Interviewer: The target is the YlxR domain-containing protein from Desulfobulbales, possibly just one domain of it: MEPIRTCVACGRKGEKSALQRFVWGEDSPIRDTDGCAPGRGAYCCRDERCLERFAGQRKKWKRVFRL

The starting nanobody, numbered sequentially like the target, is: EVQLQASGGGLVQAGGSLRLSCAASGRTGRPLVTAWFRQAPGKEREFVTAINWRDGSTSYTDSVKGRFTISRDNAKNTVYLEMNSLKPEDTAVYYCATLILQPLPVPGQYELNLYWGQGTQVTVSS

This is the structural model for those sequences.
């Protein structure tokens, strides 16, 4: 059974593999295709609107690029 | 795939100006956010500024506000960093990074990928 995660942009729930995971850490907020990178992850639907909303949040830009 | 080219660095006296460029080439995609970071010798990489490609909104770290201006040229897929009133403390290697929205093979699905450019050296002498 695959874990359910919530899209940070729209709030919809989906299986972990159906969402794109972003990890926050000193290594930068790199896409995590394996789901295995250490640290807290943020998840987002693989649709254009959700990804634009995620990327466009100005107060998160330091976190998106990780510093 | 996608390559970012950072350029425009150099040696300048304190109080001087430089213009850095970050140009994207390669795989088709839509840039969403571009940011500049810098790293001085012996220090950790730090955020400098970022711009949202769609609406032009920006963010600056406090130490550069009023002196640095980020802008973009959608036609050229290029972001510029105008650096004025430069100080010796601004000496660092400057890196650009871009979040790019790229389509997946499944129609209507996308992924957001982060690309880094190689650095360009900025040296400000007193």
């Amino acid at each position: 059974m695959e874990p359910i995660r919530t899209c940070v942009a729209c709030g919809r729930k989906g299986e972990k593999s159906a969402l794109q995971r972003f990890v926050w850490g000193e290594d930068s907020p790199i896409r995590d295709t394996d789901g295995c990178a250490p640290g807290r992850g943020a998840y987002c639907c693989r649709d254009e609107r959700c990804l634009e909303r995620f990327a466009g949040q100005r107060k998160k830009w330091k976190r998106v690029f990780r510093l | 795939e996608v390559q970012l080219q950072a350029s425009g660095g150099g040696l300048v006296q304190a109080g001087g100006s430089l213009r850095l460029s970050c140009a994207a080439s390669g795989r088709t995609g839509r840039p969403l956010v571009t940011a500049w970071f810098r790293q001085a010798p012996g220090k950790e990489r730090e955020f400098v500024t970022a711009i949202n490609w769609r609406d032009g909104s920006t963010s600056y770290t406090d130490s550069v506000k009023g002196r640095f201006t980020i802008s973009r040229d959608n036609a050229k897929n290029t972001v510029y960093l105008e650096m004025n009133s430069l100080k010796p403390e601004d000496t660092a290697v400057y890196y650009c990074a871009t979040l790019i929205l790229q389509p997946l093979p499944v129609p209507g699905q996308y992924e957001l990928n982060l690309y880094w450019g190689q650095g360009t050296q900025v040296t400000v002498s007193s």

Designer: All structures and effects on binding here are a model's predictions, presumably reasonable guesses but not measurements.

Interviewer: The first step pairs L32V in the binder's CDR1 with L112M in CDR3. How does it fare?

Designer: It ranks lower than the start, which remains the incumbent, our best design so far. Val32 keeps leucine's contacts with target Glu52 and Ala55. Met112 holds on to target Gln20, Phe22 and Phe54 and also reaches Leu51 and Ala55. These contacts don't explain the drop, and neither substitution can be singled out.

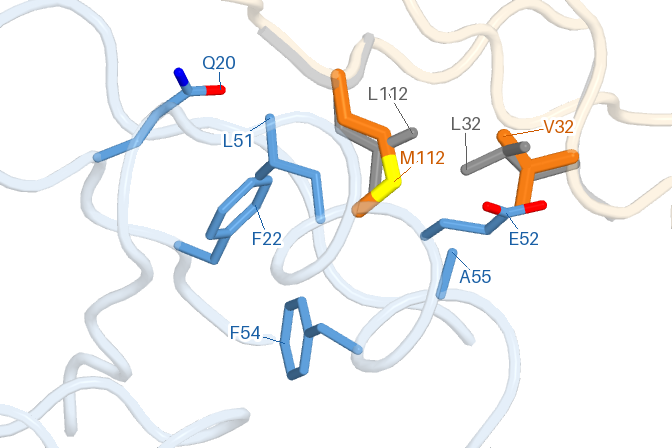
L32V and L112M near target Gln20, Phe22, Glu52 and Ala55, with old side chains gray, new ones orange and target residues blue. Only one of the repeated predictions is pictured each time, with dashes for its possible hydrogen bonds; the description keeps to bonds found in a majority of the models.

Interviewer: What about V33I in CDR1?

Designer: It is predicted to be harmless, with no gain, so the incumbent stays. Isoleucine keeps target Phe65 but trades Ala55 and Trp61 for Leu67, apparently an even exchange of hydrophobic contacts.

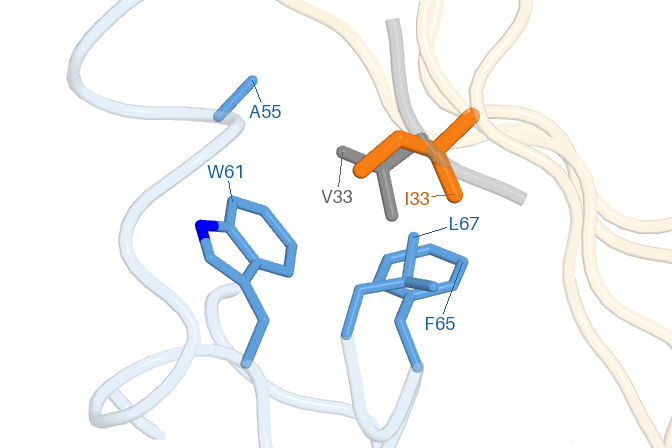
V33I with target Ala55, Trp61, Phe65 and Leu67.

Interviewer: And T34S, next door?

Designer: It scores about level and isn't kept. Neither threonine nor serine touches the target consistently, so the lost methyl group probably matters little.

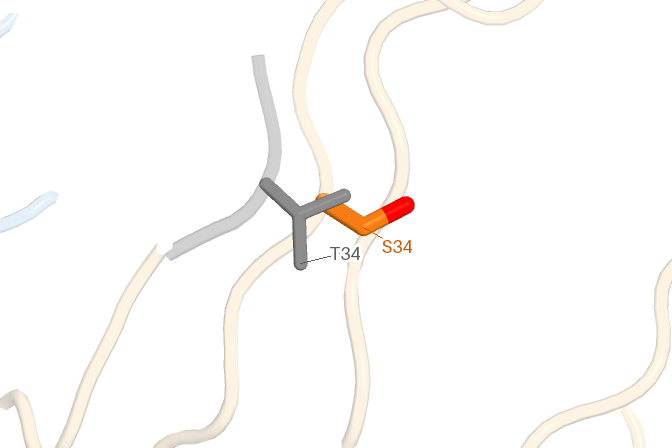
T34S, with no target residue close enough to draw.

Interviewer: What does L114Q in CDR3 do?

Designer: It ranks higher and becomes the incumbent. Leucine lay against target Phe65, whereas glutamine hydrogen-bonds to Ser28 and the backbone of Glu26. An amide plausibly suits that polar loop. Elsewhere, binder Arg45 gains a salt bridge to target Asp27, Leu99 meets Ala55 and Tyr110 bonds to Gln20, while Leu112 leaves Phe54. The benefit may therefore be spread across the interface.

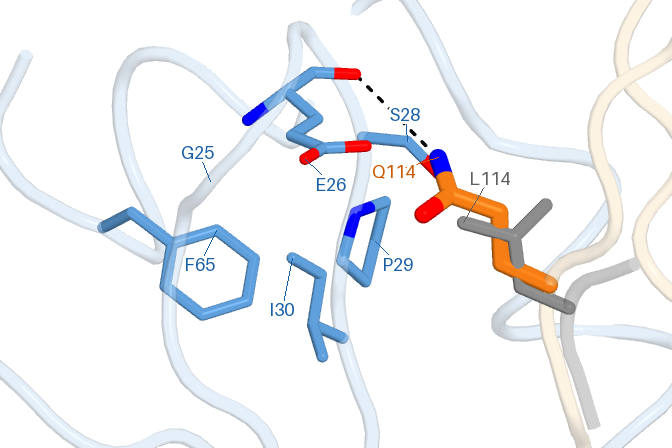
L114Q with target Glu26, Ser28 and Phe65.

Interviewer: Then E111G, in the same binder loop?

Designer: The variant is more likely to bind, by the model, and takes over as incumbent. Glutamate formed a salt bridge with target Arg31, while glycine only grazes Gln20, Arg31 and Leu51. Losing a bridge doesn't explain a gain, but glycine's flexibility may let CDR3 settle more comfortably.

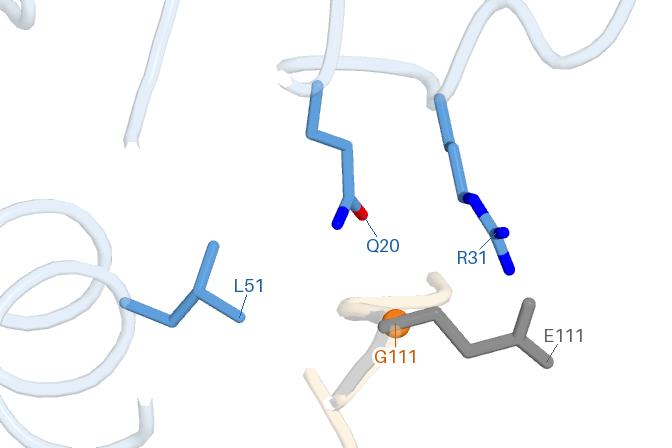
E111G with target Gln20, Arg31 and Leu51.

Interviewer: How about L112V with N113S?

Designer: Together they score far below the incumbent. Serine preserves asparagine's hydrogen bond to target Arg31. Valine still touches target Phe22 and Leu51, but loses Ala55 and the backbone hydrogen bond to Gln20. The shorter, branched side chain may fit this hydrophobic patch poorly, though serine could share the blame.

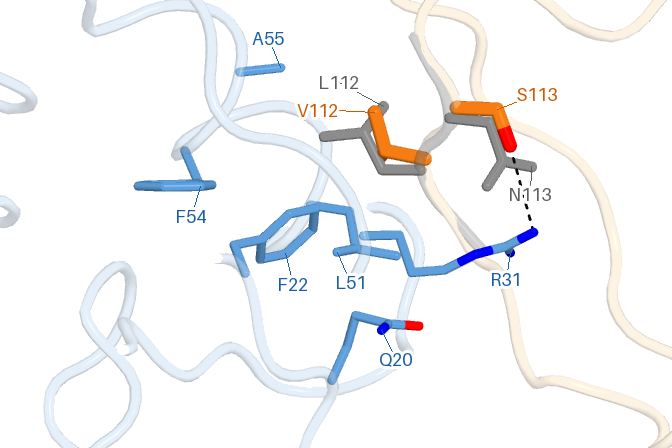
L112V and N113S with target Gln20, Phe22, Arg31, Leu51 and Ala55.

Interviewer: What happens with P31L in CDR1?

Designer: The rank hardly moves, and proline stays. Neither residue makes a lasting contact with the target, and the loop seems not to need proline's rigidity.

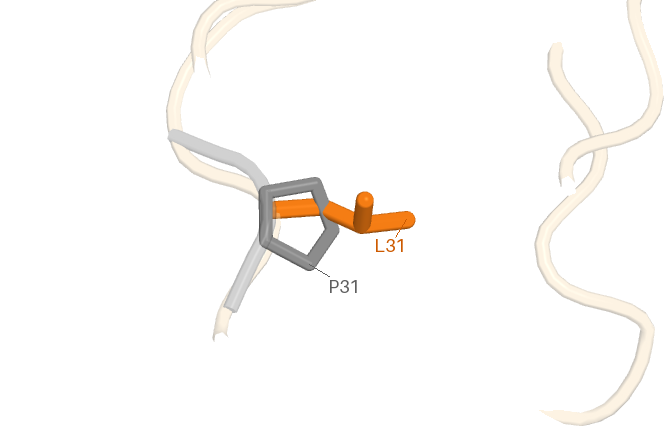
P31L, with no target residue near enough to show.

Interviewer: And L32I?

Designer: The model finds it about as likely to bind, so the incumbent stands. Isoleucine covers target Glu52 and Ala55 as leucine does, although binder Val33 slips off Ala55. Either isomer seems to suit this helix surface.

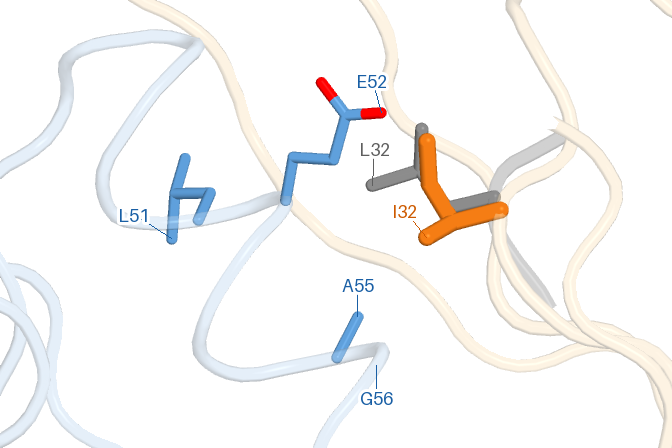
L32I beside target Glu52 and Ala55.

Interviewer: Next is V33P, with N52G in CDR2.

Designer: That pair is predicted to be very harmful. Binder Val33 rested on target Ala55 and binder Asn52 brushed Gly56, but now the model cannot place the nanobody with confidence. Proline restricts a backbone and glycine loosens it, so either might distort its loop.

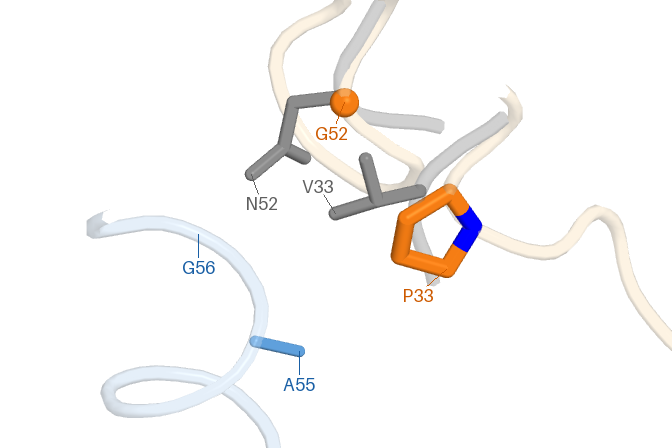
V33P and N52G, overlaid on the earlier pose, with target Ala55 and Gly56.

Interviewer: What of Y110W in CDR3?

Designer: It ranks alongside the incumbent without replacing it. Tryptophan retains the backbone hydrogen bonds to target Gln20 and Arg46 and the contact with Glu48, and adds Asp47. There seems to be room for a larger ring, but no reward.

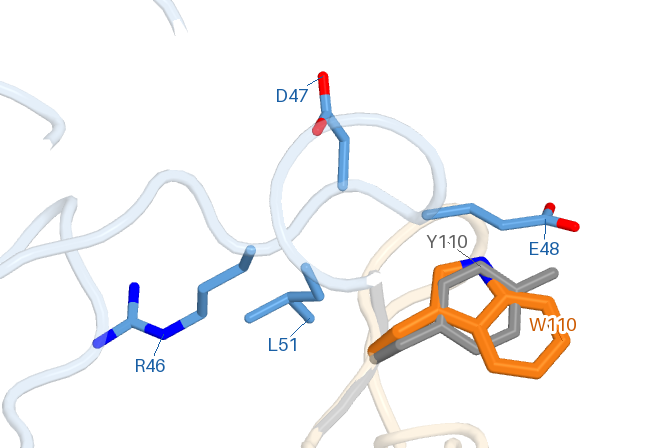
Y110W with target Arg46, Asp47 and Glu48.

Interviewer: And L112D?

Designer: Binding becomes less likely, by the model. Leucine nestled among target Phe22, Leu51 and Ala55, with its backbone bonded to Gln20. Aspartate merely skims Arg31, and the binder adopts a different pose. Burying a charge in that nonpolar patch is probably too costly.

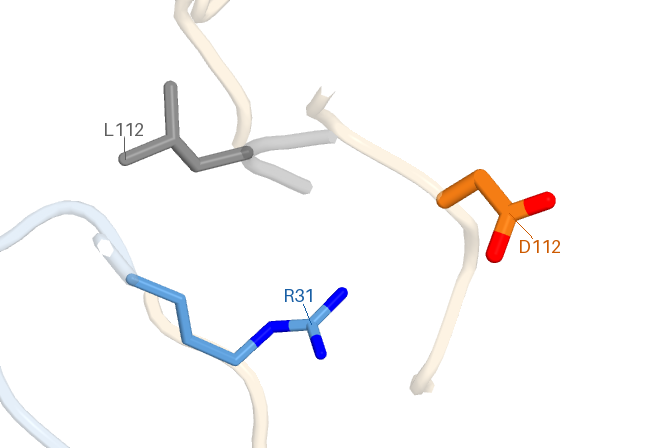
L112D near target Arg31, with the old binder overlaid on the new pose.

Interviewer: How does Q109M in CDR3 do?

Designer: It ranks far lower. Glutamine leaned against target Arg46, and with methionine no reliable pose emerges. The polar amide may matter beside that charged residue, or for the loop's shape, but one contact hardly explains so large a fall.

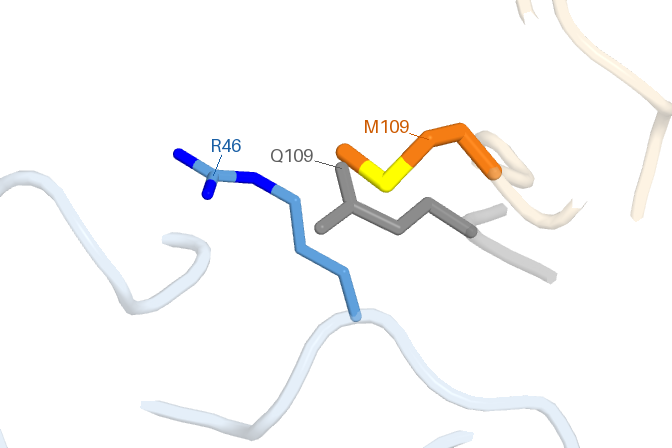
Q109M, overlaid on the earlier pose, with target Arg46.

Interviewer: What about Y110L?

Designer: It scores below the incumbent. Leucine keeps both backbone hydrogen bonds and the contact with target Glu48, and binder Gln109 even gains a hydrogen bond to Arg46. The contacts don't account for the loss, though tryptophan's tolerance here suggests that an aromatic ring matters.

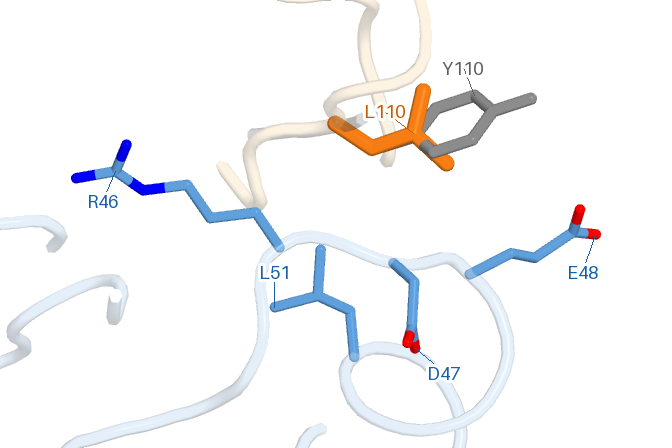
Y110L with target Arg46, Asp47 and Glu48.

Interviewer: Now R30N with A35V, both in CDR1?

Designer: The combination is much less likely to bind, by the model. Asn30 gives up arginine's salt bridges to target Glu48 and Glu52, while Val35, like alanine, scarcely reaches Arg58. Binder Arg54 picks up a bridge to Glu48, and Gln114 loses its bond to Glu26. Either the missing charge or the added bulk could be responsible.

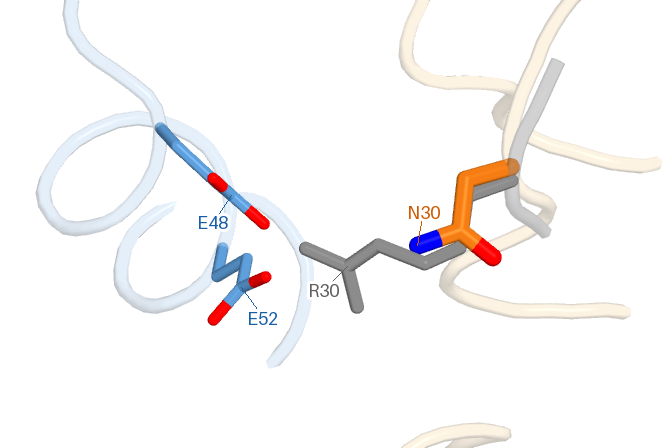
R30N with target Glu48 and Glu52.

Interviewer: And L32V with Q109R?

Designer: This pair is predicted to be harmful. Val32 still meets target Glu52 and Ala55, and Arg109 lies against target Arg46 as glutamine did. Two neighboring positive charges may be unfavorable, but this step doesn't separate the substitutions.

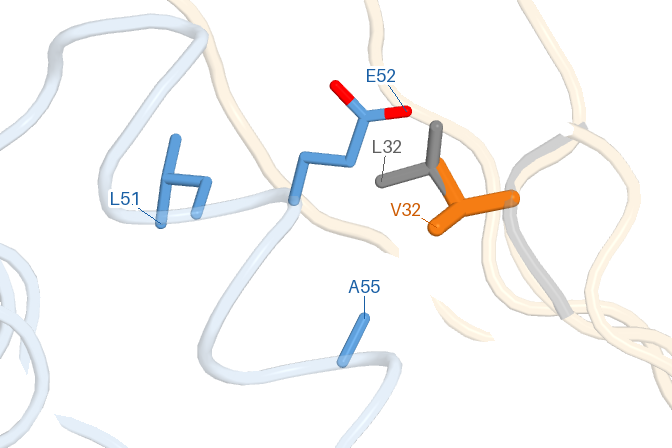
L32V with target Leu51, Glu52 and Ala55.

Interviewer: What about L32V with L99Y in CDR3?

Designer: It scores above the incumbent and replaces it, so both substitutions carry forward. Tyr99 keeps leucine's contacts with target Ala55 and Trp61 and adds a hydrogen bond to the backbone of Pro29. Val32 touches only target Glu52, which binder Arg54 now meets too, while binder Gln114 and Trp116 let go of Glu26. Tyrosine's combination of ring and hydroxyl is a plausible cause, but neither substitution appears alone.

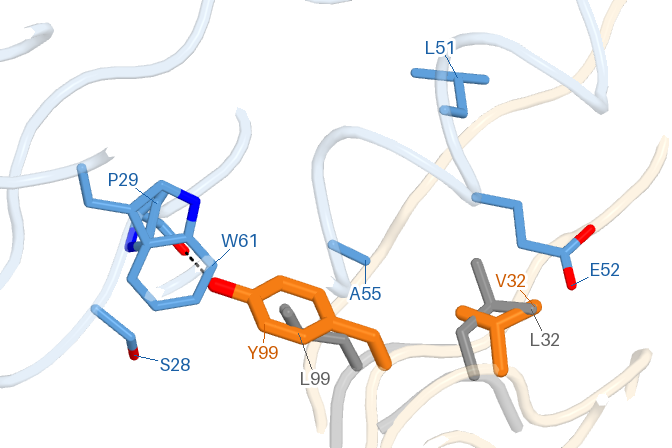
L99Y and L32V with target Pro29, Glu52, Ala55 and Trp61.

Interviewer: And R30N by itself?

Designer: It is predicted to be harmless but no help, so arginine stays. The salt bridges to target Glu48 and Glu52 vanish, apparently at little cost. That casts suspicion on A35V in the earlier pair, although the incumbent has changed since.

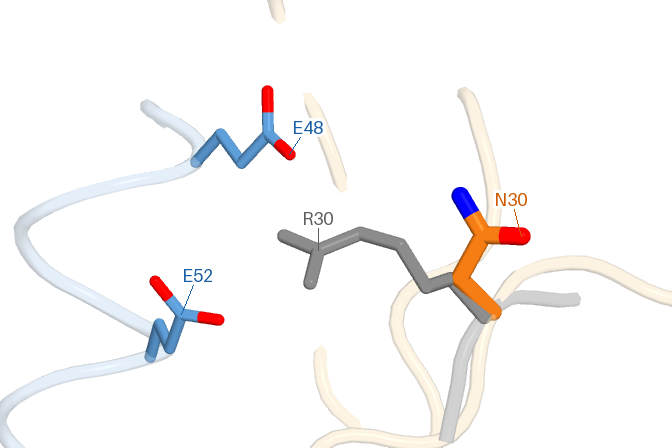
R30N beside target Glu48 and Glu52.

Interviewer: How does N52Y with Y99D fare?

Designer: It ranks far below the incumbent. Binder Tyr52 rests on target Gly56, which asparagine only brushed. Asp99 loses the Pro29 hydrogen bond and the Trp61 contact, and hardly reaches Ala55. A short, charged side chain probably suits this nonpolar spot poorly, though Tyr52 may contribute.

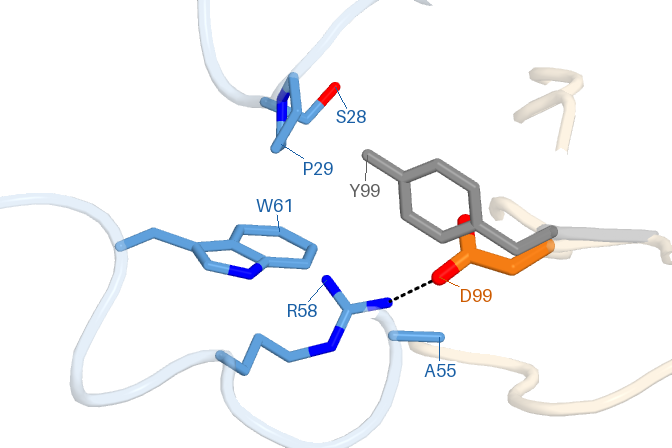
Y99D with target Pro29, Ala55 and Trp61.

Interviewer: Which design comes out best?

Designer: The one carrying L32V, L99Y, E111G and L114Q. It ranks far higher than the start, with a confidently predicted interface: EVQLQASGGGLVQAGGSLRLSCAASGRTGRPVVTAWFRQAPGKEREFVTAINWRDGSTSYTDSVKGRFTISRDNAKNTVYLEMNSLKPEDTAVYYCATYILQPLPVPGQYGLNQYWGQGTQVTVSS

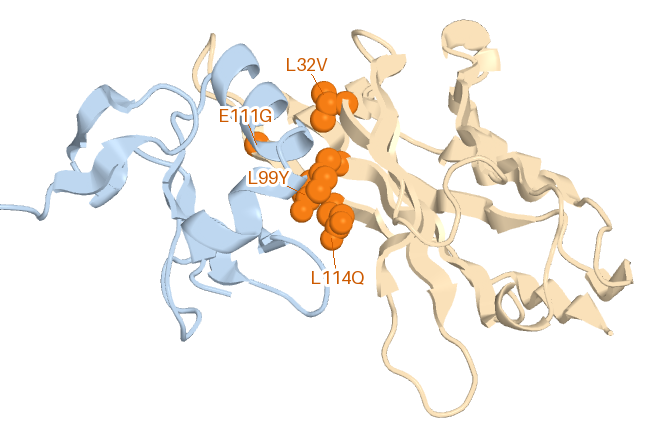
The final complex, with the target pale blue, the binder pale orange and side chains that differ from the start as orange spheres.

Interviewer: So what does this target want from a binder?

Designer: The predictions favor an interface carried mainly by CDR3. They prefer leucine at binder position 112, against target Phe22, Leu51 and Ala55, and an aromatic residue at 110, whose backbone bonds to Gln20 and Arg46. Tyrosine at 99, spanning target Pro29, Ala55 and Trp61, belongs to the best combination. Glutamine suits 109 beside target Arg46 and 114 beside Ser28, while glycine beats glutamate at 111.

Binder positions 32 and 33 accept similar aliphatic side chains against the target's helical surface. Binder Arg30, Arg45 and Arg54 meet acidic target residues, though Arg30's salt bridges look dispensable.

The predictions disfavor aspartate at 112, methionine at 109 and leucine at 110. On the weaker evidence of paired substitutions, they also warn against aspartate at 99, valine at 35 or 112, arginine at 109, and proline at 33 with glycine at 52.